Interviewer: The target is a DUF2849 domain-containing protein from Paracoccaceae, or possibly one domain of it.

Target sequence: MSRKFIPGVISANDLREGHVVYMNDAGRWVLRLSDAAYLDDPVIAEMWLSIANAQTDRVVGAYLAPATLGPNGPEPAHFREAFRASGPSIEIPGS

Starting nanobody: QVQLVETGGGLVQAGGSLRLSCATSGFTFNIRFMGWYRQAPGKERELVASISSEGYTIYADSVKGRFTISRDNAKNTISLEMNSLKPDDTAVYYCNIIRRDGGYTFNWGQGTQVTVSS

A model of the two together, with the target as the first chain:
Amino acid sequence: MSRKFIPGVISANDLREGHVVYMNDAGRWVLRLSDAAYLDDPVIAEMWLSIANAQTDRVVGAYLAPATLGPNGPEPAHFREAFRASGPSIEIPGS
Amino acid sequence: QVQLVETGGGLVQAGGSLRLSCATSGFTFNIRFMGWYRQAPGKERELVASISSEGYTIYADSVKGRFTISRDNAKNTISLEMNSLKPDDTAVYYCNIIRRDGGYTFNWGQGTQVTVSS
């Protein structure tokens, strides 16, 4: 089933430490969602995701995480992404 | 305005090689990607290879191991070394840059024909 493109940020987990990372507008991994590149074009998102997926020695599980653009940069689009963005957690509710 | 000039296309036998070059002129700051797309008759334009501002490369699966993209940042030029060419590589090849200035801006060259005969 084809789905309409949903803007977002590229998120992954650091291979060695396991923490959540985000790709910024220079293609570098950063720790804060607000510093991530907001990707609202499907061609650009696919290009950056291809680069992220090729970095198997640095990150795992790269994907386009839905996000909205707030006054201080990208913000989570829903609870799961908000939970990921809050940093390391002891517990993840359901899903 | 940004201008893109492709060179190096032509007719080549299957198994042969070509080198495409693209020179950019005009406003070239904030480049995020430089690369090559191609379009064969009756098909959609597709990414062939691209290189990011940090030097990461992207290749279509169909060209991995055969094509090599390279970039000269001082000259704002890119090249595509095409080896082991197949008839399926026949297409118009377009040079492309993608800049970041608020949003993403795509700039395209006029294209150069590559024809691979069997």

All structures and binding outcomes here are computed predictions, not measurements.

The first mutant, with each chain numbered sequentially, combines Asp101Lys and Phe106His in the binder's CDR3. What happens?

Designer: Asp101 has no steady target contact, while Phe106 rests against the target's Val43 and Ile44. Predicted binding is about the same, so the starting design remains the baseline. Lys101 finds no partner either, His106 only grazes target Asp41 and Ile44, and binder Tyr104 loses its hydrogen bond to target Trp48. The phenylalanine's packing seems dispensable.

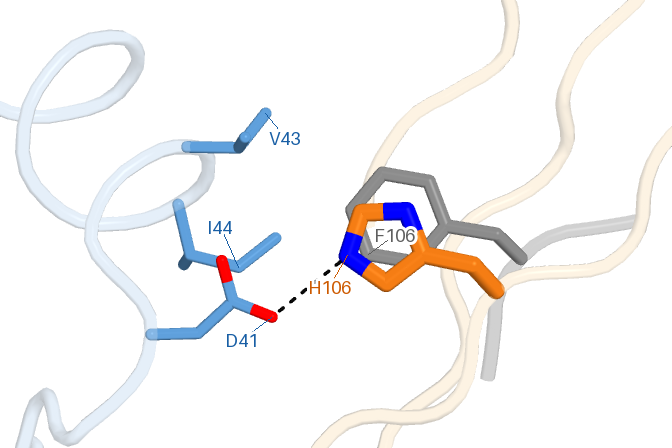
Phe106His beside target Asp41, Val43 and Ile44, with the old side chain gray, the new one orange and target residues blue. The close-ups each come from a single predicted structure, whose polar contacts are dashed; the text counts only contacts that most of the models share.

Interviewer: What about Phe29Ser in CDR1?

Designer: Phe29 makes no lasting contact with the target. Computed binding goes up, and this mutant becomes the baseline. Ser29 makes no lasting contact either, so the contacts don't explain the gain.

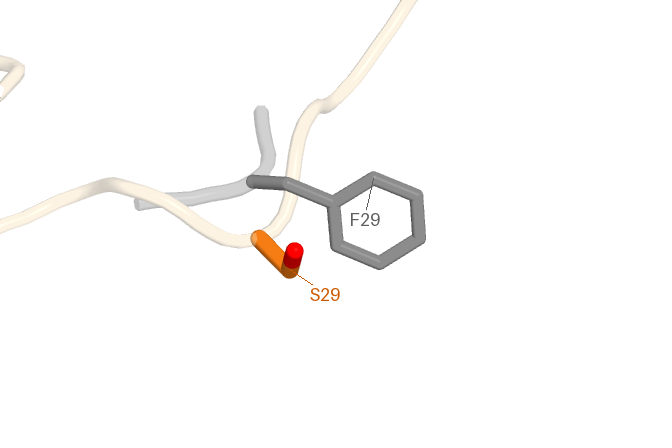
Phe29Ser, with no target residue near enough to draw.

Interviewer: And Tyr56Ser in CDR2?

Designer: Tyr56 lies against target Ile51 and Gln55 and hydrogen-bonds to Arg58. Predicted binding is weaker, so tyrosine stays. Serine keeps only the Ile51 contact, probably because it is too short to reach the other partners.

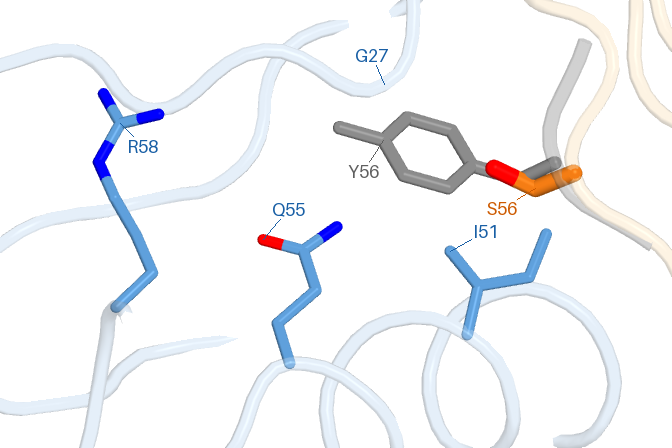
Tyr56Ser with target Gly27, Ile51, Gln55 and Arg58.

Interviewer: How does Phe33Tyr in CDR1 fare?

Designer: Phe33 sits on a hydrophobic patch of the target's helix, formed by Met47, Trp48 and Ile51. The mutation brings a large predicted loss and is dropped. No reliable pose emerges. Tyrosine adds only a hydroxyl, which may be crowded here or buried without a hydrogen-bond partner.

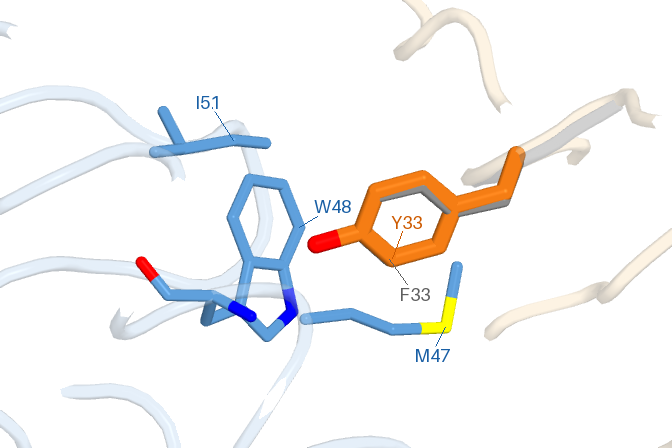
Phe33Tyr overlaid on the baseline pose, with target Met47, Trp48 and Ile51.

Interviewer: What does Ser50Ile do in the binder's CDR2?

Designer: That serine just brushes target Met47. Computed binding goes down sharply, and the baseline stands. The mutant can't be placed with confidence, so I can only suggest that a bulky, branched side chain lacks room here.

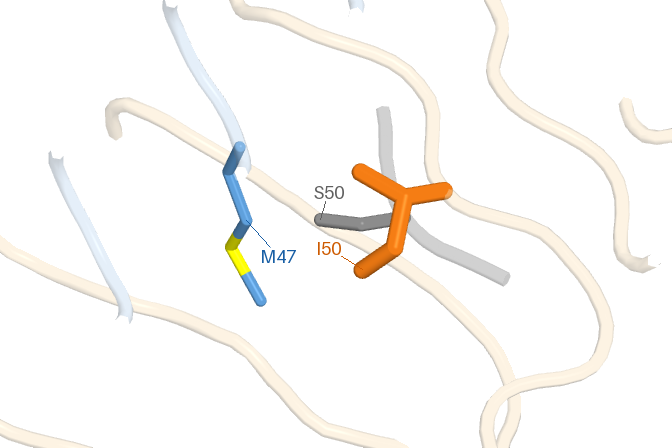
Ser50Ile next to target Met47.

Interviewer: And Ser50Gly together with Tyr104His in CDR3?

Designer: Binder Ser50 has that light touch on target Met47, and Tyr104 leans on target Ile44 and hydrogen-bonds to Trp48. Predicted binding is much weaker, so neither is kept. There is no dependable pose. Glycine might loosen the backbone and histidine might fall short of tyrosine's partners, but the effects can't be separated.

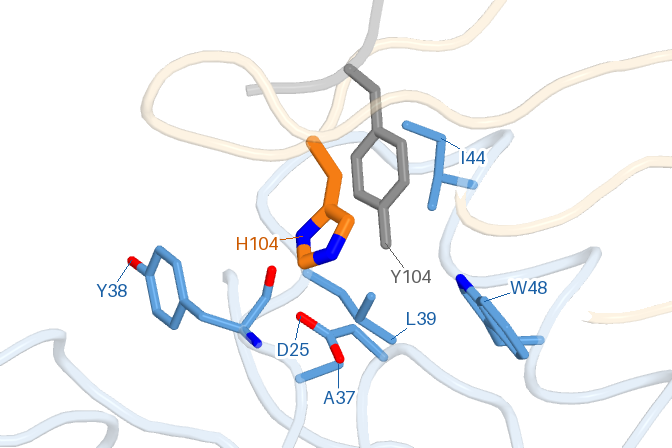
Tyr104His amid target Asp25, Leu39, Ile44 and Trp48.

Interviewer: What comes of Ser53Lys with Phe106Ala?

Designer: Ser53, in CDR2, has no steady partner, and Phe106 still covers target Val43 and Ile44. The pair gives a predicted gain, and both join the baseline. Lys53 makes no steady contact, while Ala106 meets target Met47 in a shifted pose. Binder Phe33 leaves Met47 and picks up the target loop at Asp25, Ala26 and Gly27. Binder Glu54 loses its salt bridge to target Arg28, and Tyr56 comes off target Ile51. Removing the ring may let the nanobody settle differently, though neither mutation is tested alone.

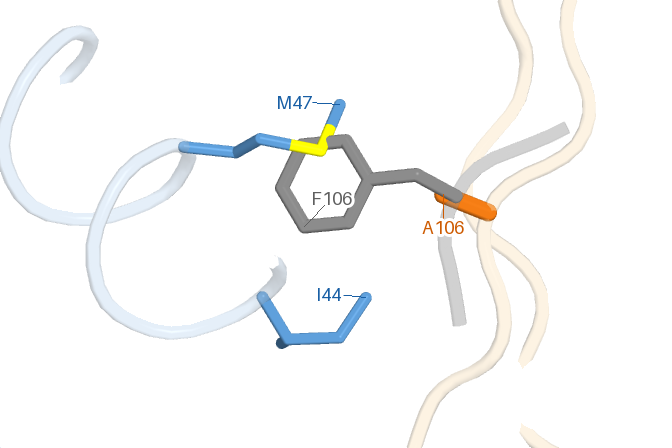
Phe106Ala with target Ile44 and Met47, the old binder overlaid on the new pose.

Interviewer: From there, what about Phe33Tyr with Glu54Ser?

Designer: Phe33 now spans that target loop plus Trp48 and Ile51, while Glu54 only skims target Ala26. The predicted loss is large, and both are discarded. No trustworthy pose results. Tyrosine's hydroxyl is the likelier cause, given its earlier effect alone, but Glu54Ser may contribute.

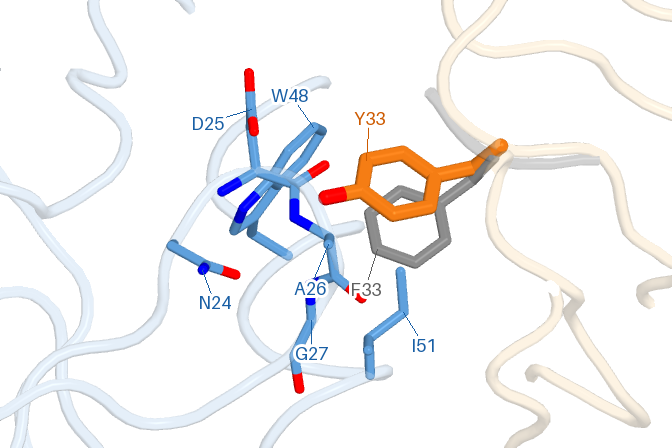
Phe33Tyr overlaid on the baseline pose, with target Asp25, Ala26, Gly27, Trp48 and Ile51.

Interviewer: How about Ser52Val in CDR2?

Designer: Ser52 nestles against target Ala26. Computed binding goes down, so serine stays. Valine makes only glancing contact with target Ala26, Gly27 and Ile51. Binder Ile58 gains target Ala54, but Phe33 loses Asp25 and Ala26, and Tyr56 loses Gly27. The branched side chain seems to push the binder away from the target loop.

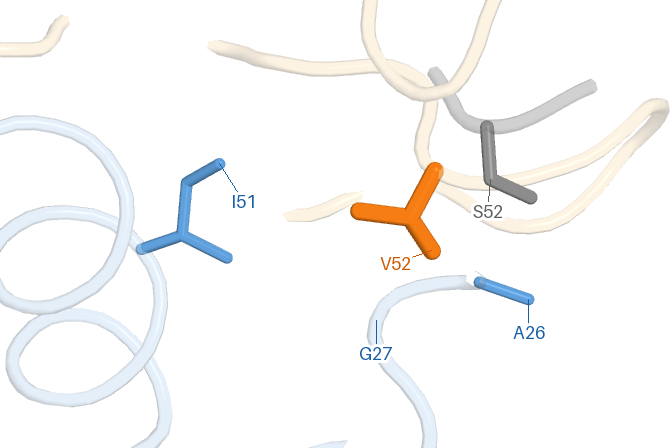
Ser52Val with target Ala26, Gly27 and Ile51.

Interviewer: And Phe33Ile combined with Ile58Gln?

Designer: Phe33 bridges the target's loop and helix, and Ile58, in CDR2, contacts target Ile51 and Gln55. Predicted binding hardly changes, and the baseline is retained. The pose shifts, putting Ile33 on target Met47, Trp48 and Ile51, and Gln58 on target Ser50. Binder Arg32 trades its salt bridge with target Asp25 for contacts with Ala26 and Trp48, while binder Leu47 leaves target Ser50 and Ile51. The new contacts may roughly offset the lost ones.

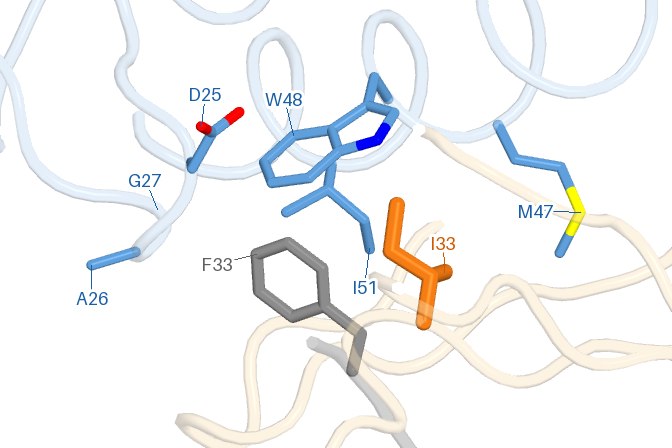
Phe33Ile with target Asp25, Ala26, Gly27, Met47, Trp48 and Ile51.

Interviewer: What happens with Glu54Asp?

Designer: Glu54 has only its faint contact with target Ala26. Predicted binding is stronger, and the mutation enters the baseline. Asp54 forms a salt bridge with target Arg28, the pairing that glutamate lacks in this pose. The charge is the same, so the shorter side chain probably places it better.

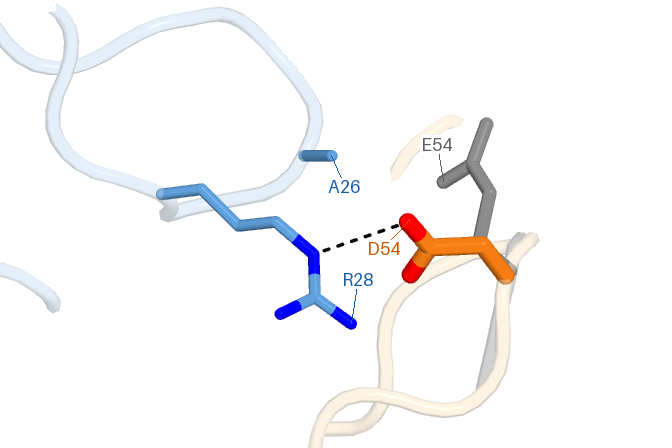
Glu54Asp with target Ala26 and Arg28.

Interviewer: What about Tyr104His with Thr105Asp?

Designer: Tyr104 now hydrogen-bonds to target Asp25 and fits among Ala37, Leu39, Ile44 and Trp48. Thr105 grazes target Ile44. Computed binding falls steeply, and neither is carried forward. The pose is too uncertain to read. Histidine may fill the pocket poorly, or aspartate may bring an unwelcome charge near a hydrophobic surface.

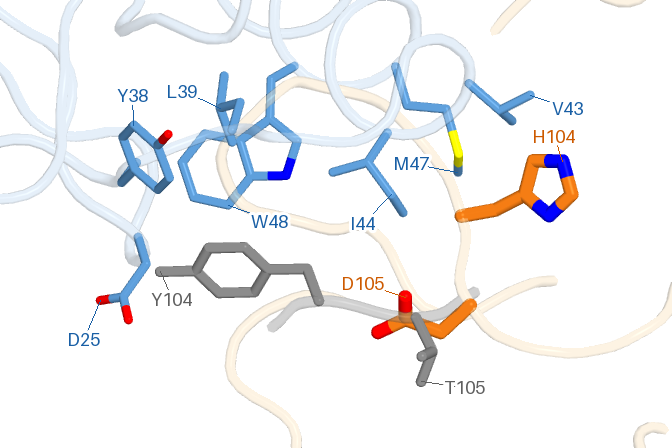
Tyr104His and Thr105Asp overlaid on the baseline pose, with target Asp25, Leu39, Ile44 and Trp48.

Interviewer: How does Arg32Lys with Ile58Phe turn out?

Designer: Arg32, in CDR1, forms a salt bridge with target Asp25, and Ile58 lies on target Ile51 and Gln55. There is a large predicted loss, so the baseline holds. Lys32 keeps the salt bridge and adds target Trp48, while Phe58 moves to target Ser50 as the pose shifts. Binder Phe33 swaps target Asp25 and Ala26 for Met47, binder Leu47 loses target Ser50, and binder Ile98 gains target Ile44. The bulkier ring may force a poorer fit, though lysine could share the blame.

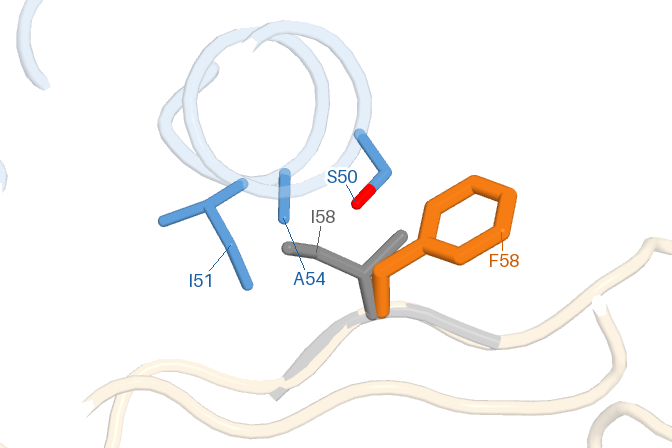
Ile58Phe with target Ser50, Ile51 and Ala54, the old binder overlaid on the new pose.

Interviewer: And Tyr56Phe?

Designer: Tyr56 lies across target Gly27, Arg28, Gln55 and Arg58, hydrogen-bonding to the last two. Computed binding stays about level, and tyrosine remains. Phenylalanine touches the same residues without the hydrogen bonds. Together with the predicted loss for serine, this suggests that the ring matters more than the hydroxyl.

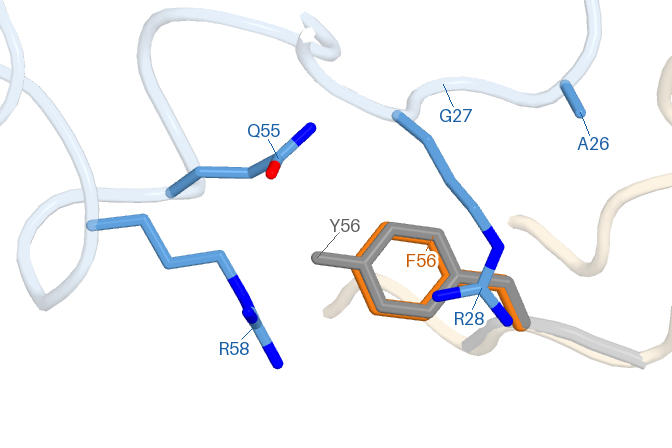
Tyr56Phe with target Gly27, Arg28, Gln55 and Arg58.

Interviewer: What does Tyr56Thr with Tyr104Arg do?

Designer: Tyr56 has the contacts just described, and Tyr104 occupies its pocket between target Asp25 and the helix. Predicted binding is far weaker, so both tyrosines stay. No convincing pose is found. Threonine probably lacks the ring's reach, and arginine's charge may suit a largely hydrophobic pocket badly, but their shares are unknown.

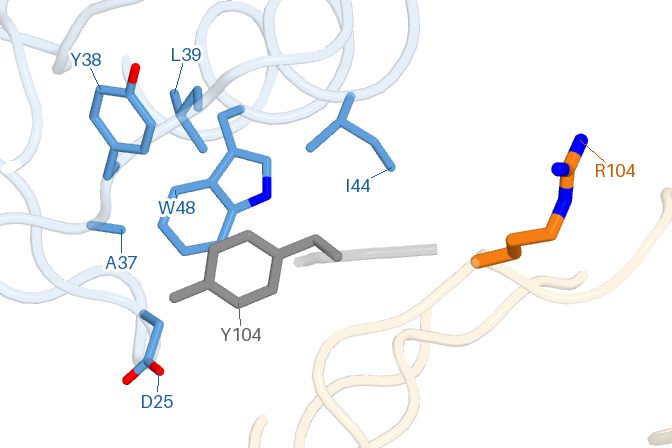
Tyr104Arg overlaid on the baseline pose, with target Asp25, Ala37, Leu39, Ile44 and Trp48.

Interviewer: How about Phe33Leu?

Designer: Phe33 touches target Asp25, Ala26, Gly27, Trp48 and Ile51. There is no clear predicted gain or loss, so the baseline is unchanged. Leucine keeps Ala26 and Trp48, while binder Ile58 gains target Gly27 and binder Asp61 stops packing against target Thr56. A nonpolar side chain seems sufficient at position 33, even without a ring.

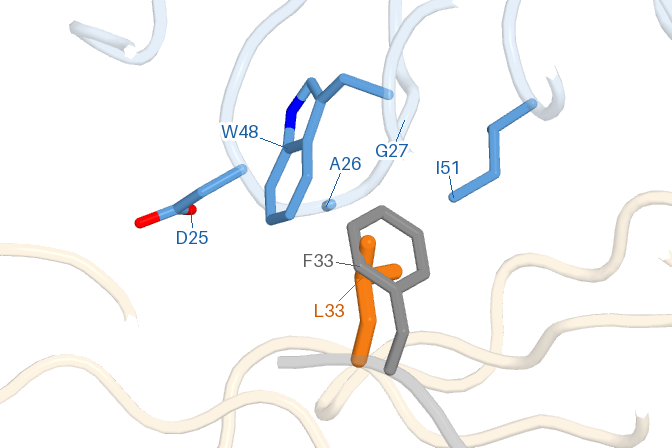
Phe33Leu with target Asp25, Ala26, Gly27, Trp48 and Ile51.

Interviewer: And Ile98Ala in CDR3?

Designer: Ile98 rests on target Met47 and Trp48. Predicted binding is much the same, and isoleucine is kept. Alanine still reaches Trp48, but both it and binder Tyr37 lack contact with Met47. That packing apparently contributes little.

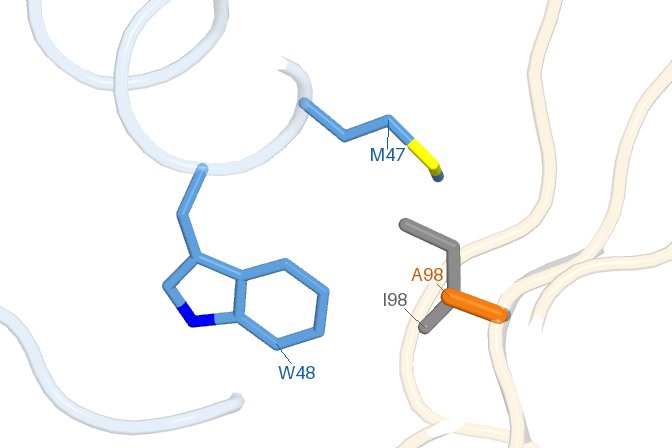
Ile98Ala with target Met47 and Trp48.

Interviewer: Which design comes out best overall?

Designer: The one carrying Phe29Ser, Ser53Lys, Glu54Asp and Phe106Ala. Its predicted binding is much stronger than the starting nanobody's, and its interface is modelled with confidence.

Final sequence: QVQLVETGGGLVQAGGSLRLSCATSGFTSNIRFMGWYRQAPGKERELVASISKDGYTIYADSVKGRFTISRDNAKNTISLEMNSLKPDDTAVYYCNIIRRDGGYTANWGQGTQVTVSS

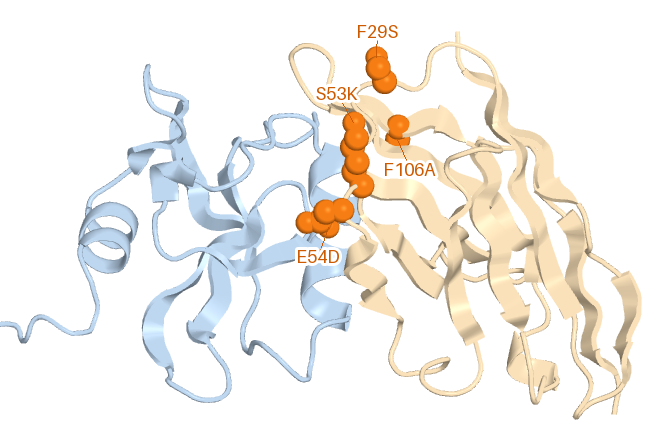
The final complex, with the target pale blue, the binder pale orange and side chains that differ from the start as orange spheres.

Interviewer: So what does this target want from a binder?

Designer: The predictions favor hydrophobic packing around the target's Trp48 and Ile51, with complementary charges along its loop. Binder Arg32 and Arg100 pair with target Asp25, and at binder position 54, aspartate suits target Arg28 better than glutamate in the final pose.

Binder positions 33, 56 and 104 carry much of the packing. Position 33 favors a nonpolar side chain such as phenylalanine or leucine, and 56 an aromatic ring, with the hydroxyl optional. Tyrosine is the safest choice at 104, although its replacements all come with a second mutation. The framework takes part too: binder Tyr37, Leu47 and Trp108 lie against the helix, while Asp61 hydrogen-bonds to target Thr56 and Lys64 to the backbone of target Ala54.

Elsewhere on the binder, the predictions favor serine at 50 and 52, and also at 29, for reasons the contacts don't reveal. Positions 98 and 106 appear not to need bulk. The results argue against tyrosine at 33, a short polar residue at 56 and branched hydrophobic residues at 50 or 52, as well as combining lysine at 32 with phenylalanine at 58.